# A nanobody against a Bacteroidota ferredoxin subunit

The starting design was a 112-residue nanobody, modelled with all three CDR loops and part of its framework against the target, a Bacteroidota ferredoxin subunit of nitrite reductase or a ring-hydroxylating dioxygenase.

Target sequence, possibly a single domain: MKQILASFCLLLLLSCSGDDSTNNCNYLLNVGVNTTINLNLPQFSQLMFTSNSVYIPNQGNAGIIVINAGTGLYAWDAADPNHQLTNCSLLTIEGANGKCGCSDENEYSLFTGLSVNNPLPCALKAYRVTPLSNNQYSITN

Starting nanobody: EVQLVESGGGLVQAGGSLRLSCVASGITFGDFSNAWYRQPPGNERDWVATIFGDITFYADSVKGRFTVSRDNAKNTLYLQMNSLEPEDTATYYCWDNLDNIWGQGTLVTVSS

Predicted structure:
Amino acid sequence: MKQILASFCLLLLLSCSGDDSTNNCNYLLNVGVNTTINLNLPQFSQLMFTSNSVYIPNQGNAGIIVINAGTGLYAWDAADPNHQLTNCSLLTIEGANGKCGCSDENEYSLFTGLSVNNPLPCALKAYRVTPLSNNQYSITN
Amino acid sequence: EVQLVESGGGLVQAGGSLRLSCVASGITFGDFSNAWYRQPPGNERDWVATIFGDITFYADSVKGRFTVSRDNAKNTLYLQMNSLEPEDTATYYCWDNLDNIWGQGTLVTVSS
């Protein structure tokens, strides 16, 4: 009886380890994005300088992080693309990196959208940034 | 109008090599990420390799055997596959991050 229960618990652990860990990079939704930012406004003016970034809430999956990469502005979805969306999936800006709030410690370069600590299969989801007149930029997909 | 078209798949024996190509039209490949994925028969799509600028990342299962590259003059993404194994059998897909578009795939079959 006790030996059977111990064996059953071990079998359950093996069953749990059988969970598919395959990452297809399809955790994020294709949410429509069409917004404009103006670098003349105080909340965006730091984007005039290389390596500075801002967070835009209520866009895409978990908001958008915009960085001045020197060659232009890059816009990334602020959701960690390497696992299911949860409340902790929001990337927080840490210098030139975005860090996942989950216990996985996933961290991405905002210059490249690629992971910096461990090789991870999914890059940050990009949005197109198009310069407009008067220090304005559209962000779209 | 925007299209990714993979080619270069086929039947190859284990230990062999193939080079896959993905030609973009309607967009120009630039500095942003492009990637290769594969879908083995009856399984989910798996990540294979990513390129951003000159930086490349590989899945552990292909590291050292596969090489991703991009030729912007030809608007083409490549996957050089060496030392192929039966487990590499899959339909291979090209992906563009900036426009979130996929190609229709090219089938690679590796026989033992």

Numbering runs sequentially along each chain and follows no antibody scheme. In CDR1, Phe32 rested against target Tyr74, Trp76 and Ala126. In CDR2, Phe52, Ile55 and Phe57 gathered around target Leu114. In CDR3, Asn97 hydrogen-bonded to the target backbone, while Leu98 and Asp99 met target Arg128. The framework added contacts with target Asn24, Cys25 and Pro121.

All structures and binding effects described here were inferred by computation, not observed in experiments.

## CDR3 and the aromatic contacts

The first variant changed binder Asp99, which formed a salt bridge with target Arg128, to Val. Computed binding fell sharply. The nanobody could not be placed reliably, plausibly because valine offered the arginine no opposite charge.

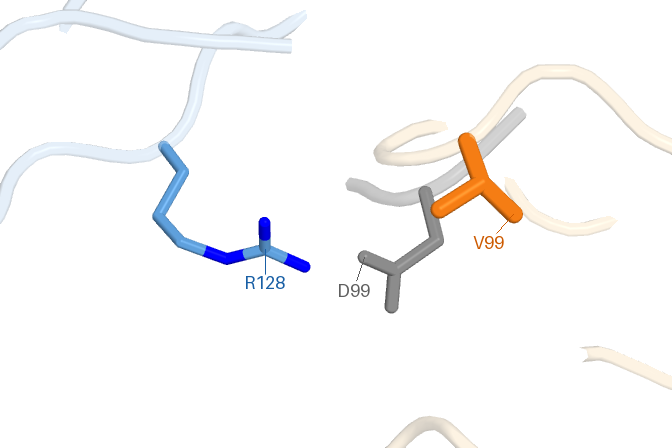
Asp99 to Val beside target Arg128, with the old side chain gray, the new one orange and the target blue. Dashes in these pictures mark polar contacts in a single prediction; the text follows the consensus of the predictions, so the two can differ.

Next came two binder mutations: Phe52 to Arg, at a contact with target Thr112 and Leu114, and Asn97 to Glu, replacing an amide hydrogen-bonded to the backbone of target Leu124 and Ala126. The pair was predicted to be strongly deleterious. No dependable complex emerged, and this variant alone could not separate the two effects.

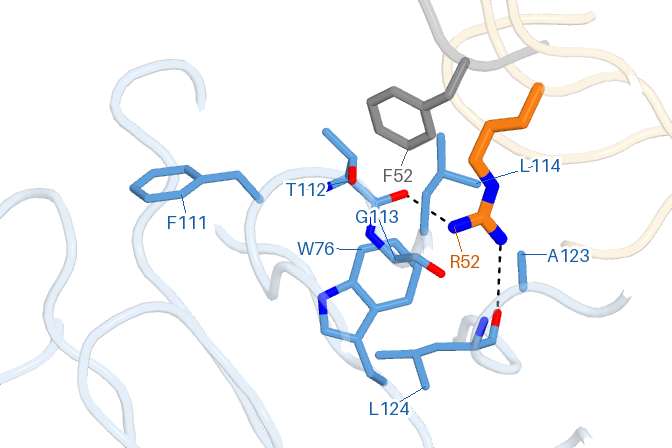
Phe52 to Arg near target Phe111, Thr112 and Leu114.

Another variant combined Phe57 to Thr with Leu98 to Tyr. The phenylalanine had touched target Leu114 and Pro119, and the leucine target Arg128. This was a far poorer predicted binder than the start, with an uncertain placement. Lost hydrophobic surface at 57 or added bulk at 98 could have been responsible.

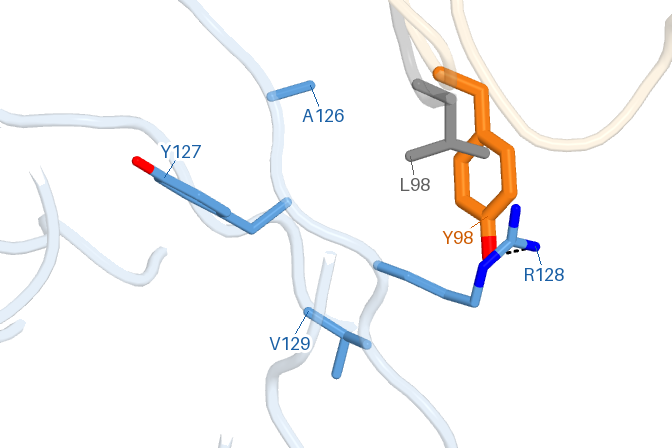
Leu98 to Tyr near target Ala126, Tyr127 and Arg128.

Binder Phe32, lying against target Tyr74, Trp76 and Ala126, was mutated to Trp. The calculation heavily disfavored it and settled on no clear arrangement. The double ring may have been too large for the site.

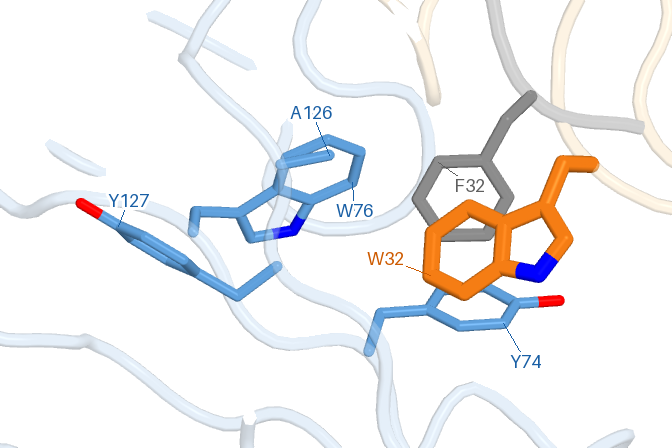
Phe32 to Trp among target Tyr74, Trp76 and Ala126.

Binder Asn97, the partner of the target backbone at Leu124 and Ala126, was then changed to Gly. A much weaker binder was expected, and its position was unresolved. Glycine has no side chain for hydrogen bonding and may also have loosened the loop.

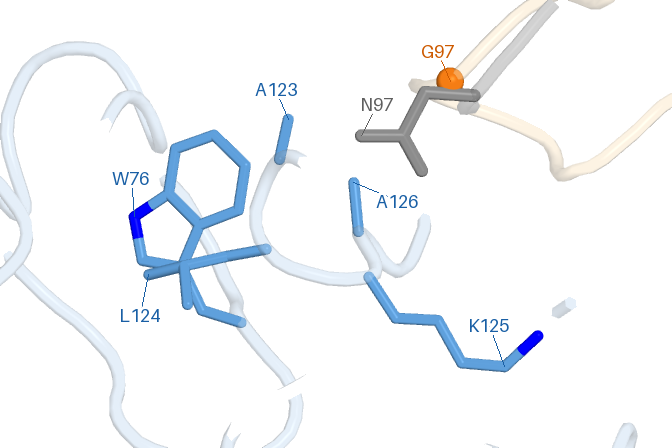
Asn97 to Gly beside target Leu124, Lys125 and Ala126.

Phe52 to Asn and Asp99 to Asn together altered the binder's contact with target Thr112 and Leu114 and its salt bridge to Arg128. Computed binding dropped steeply, leaving no trustworthy structure. Losing the ring, the charge or both might explain it. The starting design remained the running best.

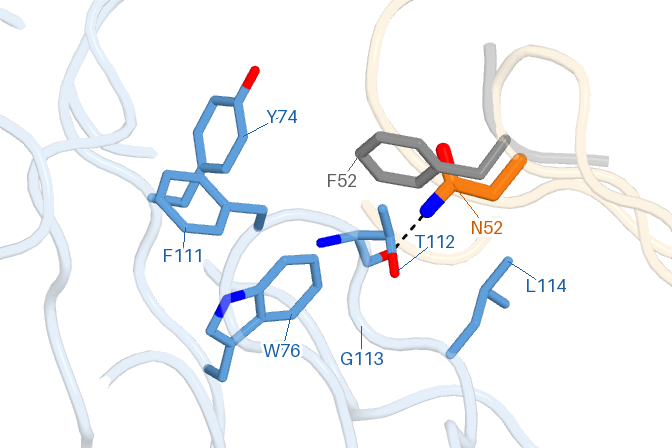
Phe52 to Asn near target Phe111, Thr112 and Leu114.

## Around target Phe111 and Trp76

Binder Phe52, against target Thr112 and Leu114, was next mutated to Arg alone. This was predicted to be strongly beneficial and became the running best. Arginine kept both contacts and hydrogen-bonded to the backbone of target Phe111, while binder Asp31 gained packing and a hydrogen bond with target Tyr74. Arginine's long stem probably stood in for the ring as its tip reached a carbonyl. In hindsight, Glu97 was the likely liability in the earlier pair, perhaps because a carboxylate cannot donate hydrogen bonds.

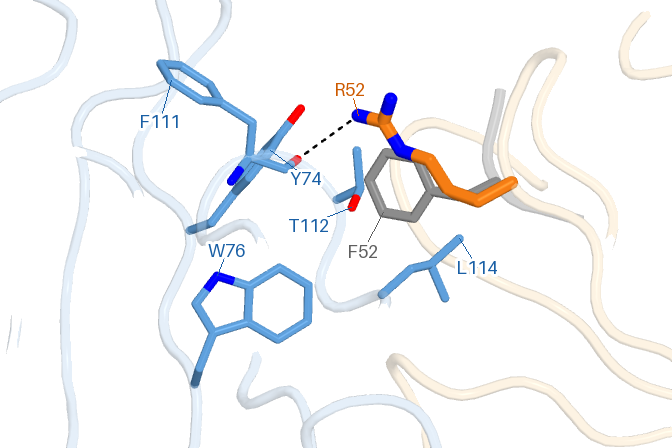
Phe52 to Arg with target Tyr74, Phe111, Thr112 and Leu114.

On that background, binder Phe32, touching target Tyr74, Trp76 and Ala126, was changed to Tyr. Computed binding went up, and the mutation was carried forward. The ring kept the same neighbors, and framework Tyr37 gained a contact with target Asn24. A single ring apparently fitted where tryptophan had not, although no new contact at position 32 explained the gain.

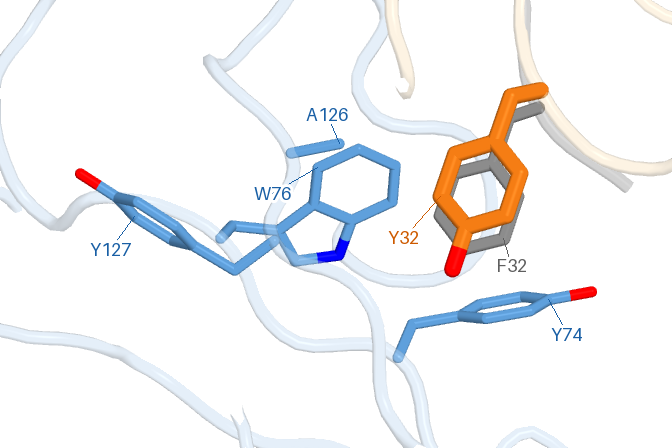
Phe32 to Tyr among target Tyr74, Trp76 and Ala126.

## Around target Asn30 and Arg128

The following variant paired Tyr32 to Ser, at that same aromatic patch, with Asn100 to Arg, where the binder had hydrogen-bonded to target Asn30. It was expected to be a far weaker binder than the running best. With no reliable model of the complex, the loss could not be assigned to either mutation.

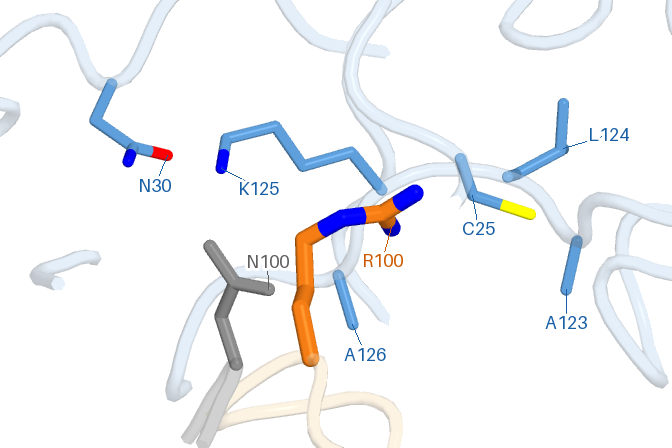
Asn100 to Arg near target Cys25, Asn30 and Lys125.

Binder Asp99, salt-bridged to target Arg128, was mutated to Glu. The calculation favored this variant, making it the running best. The bridge persisted, although binder Asn97 lost its hydrogen bond to the backbone of target Ala126. The longer side chain may have presented the same charge in a better geometry.

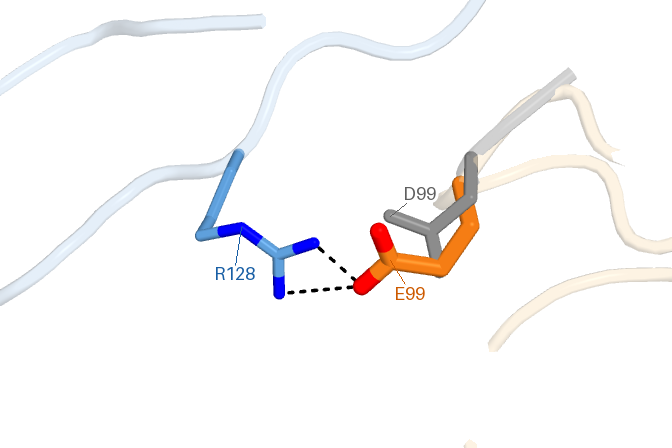
Asp99 to Glu beside target Arg128.

## The loops facing target Tyr74, Leu114 and Arg128

Binder Arg52, which touched target Thr112 and Leu114 and bonded to the Phe111 backbone, was returned to Phe. Computed binding went down, so arginine stayed. The ring preserved the packing but not the hydrogen bond, and binder Asp31 exchanged its packing and side-chain bond with target Tyr74 for a backbone hydrogen bond. These losses probably accounted for the decline.

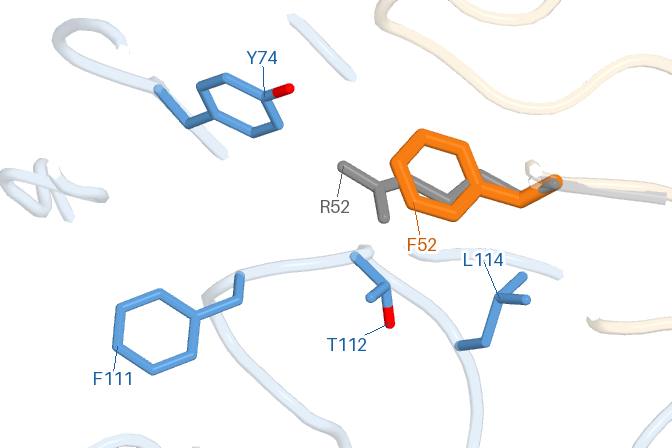
Arg52 to Phe with target Tyr74, Phe111, Thr112 and Leu114.

Binder Asp31, resting on and hydrogen-bonded to target Tyr74, was changed to Arg. The result was a poorer predicted binder. Arg31 still lay against Tyr74, bonded to it through the backbone and reached the backbone of target Leu73, while binder Arg52 also bonded to Tyr74. The new hydrogen bonds apparently did not compensate for replacing aspartate.

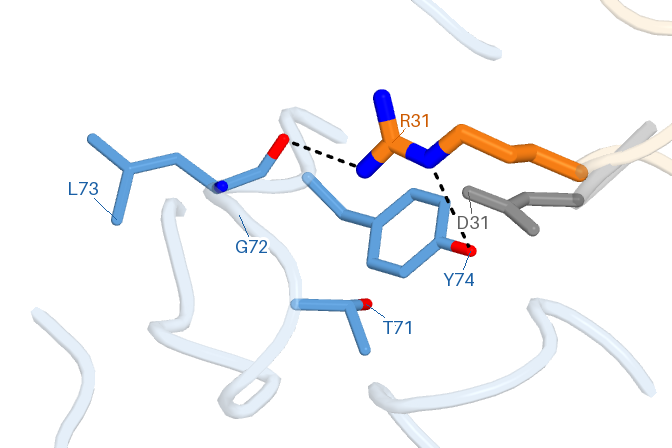
Asp31 to Arg near target Leu73 and Tyr74.

The same Asp31, the partner of target Tyr74, was then mutated to Ser. This was predicted to be strongly deleterious, and aspartate was retained. Serine kept both the hydrogen bond and the packing, so the contacts did not explain the result. Both replacements removed a negative charge, which may have mattered.

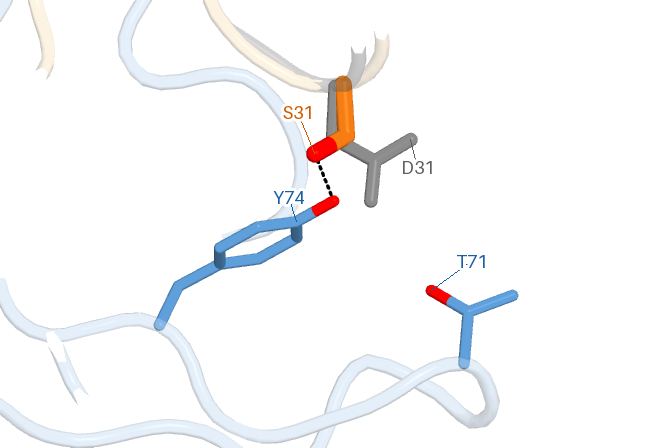
Asp31 to Ser near target Thr71 and Tyr74.

Ser33 to Pro was combined with Arg52 to Phe. The binder's serine had only grazed target Leu114 and Ala123, while its arginine met Phe111, Thr112 and Leu114. The pair gave a better predicted binder and a new running best. Pro33 settled against Leu114 and Ala123, Phe52 touched only Thr112, and binder Asp31 again kept just a backbone hydrogen bond to target Tyr74. Since Arg52 to Phe alone had been disfavored on the same background, proline was the likely source of the gain, perhaps by filling a hydrophobic gap and stiffening CDR1.

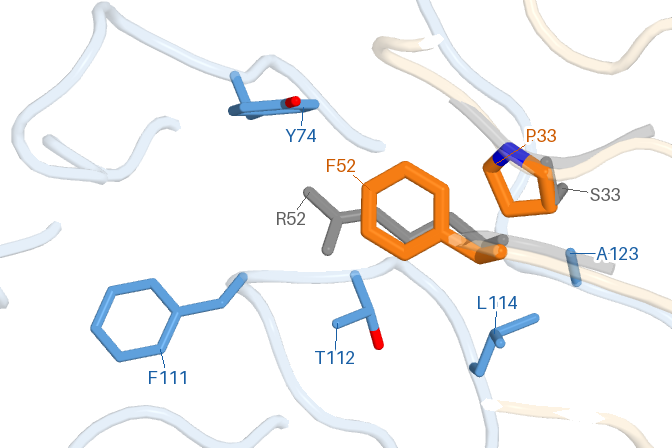
Ser33 to Pro and Arg52 to Phe with target Thr112, Leu114 and Ala123.

Binder Glu99, paired with target Arg128, was changed to Leu. The calculation strongly disfavored it. Leucine made no salt bridge and merely brushed target Asn30. Elsewhere, binder Asp31, Pro33 and Phe52 gained packing, but Tyr32 lost target Tyr74, Asp31 its backbone hydrogen bond, and framework Asp46 its contact with target Thr22. As with valine, the missing charge was the likely cause.

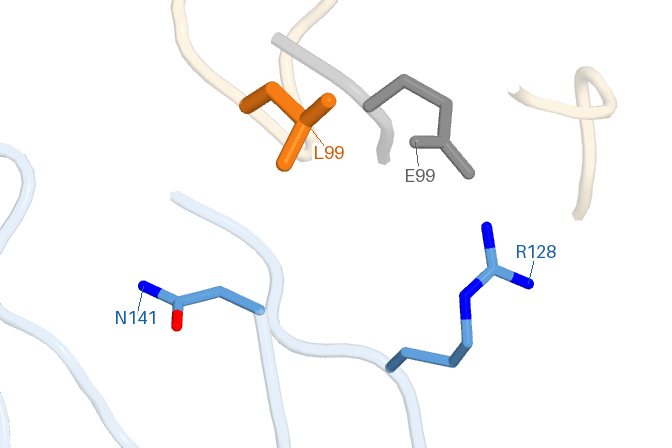
Glu99 to Leu with target Arg128 and Asn141.

## The interface as a whole

The best design overall carried Phe32 to Tyr, Ser33 to Pro and Asp99 to Glu, with position 52 back at Phe. It was expected to be a much stronger binder than the start, and its interface was modelled with confidence.

Final nanobody: EVQLVESGGGLVQAGGSLRLSCVASGITFGDYPNAWYRQPPGNERDWVATIFGDITFYADSVKGRFTVSRDNAKNTLYLQMNSLEPEDTATYYCWDNLENIWGQGTLVTVSS

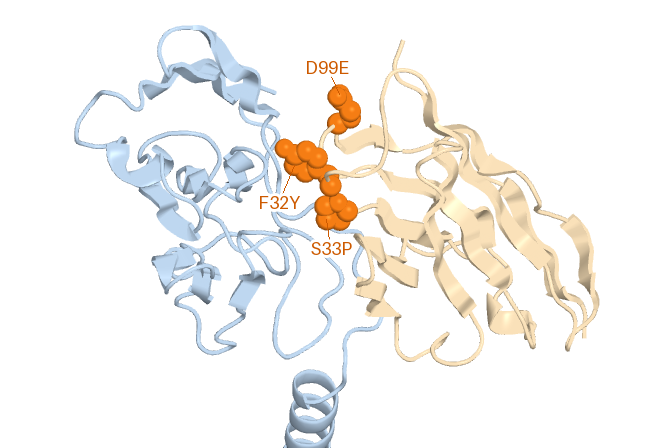
The final complex, with the target pale blue, the binder pale orange and side chains differing from the start as orange spheres.

The predictions favored an acid at binder position 99, preferably Glu, facing target Arg128, and Asn97 against the target backbone. In CDR1 they favored Asp31 beside target Tyr74, a single aromatic ring at 32, preferably Tyr, against Tyr74 and Trp76, and Pro33 against Leu114 and Ala123. At binder position 52, Arg was preferred to Phe alongside Ser33 but was never tried with Pro33. Binder Ile55, Phe57, Leu98, Asn100 and the framework completed the interface, though none was tested alone.

The calculations argued against uncharged residues at 99, Gly or Glu at 97, Trp at 32, and Ser or Arg at 31, even where a replacement preserved contacts or added new ones.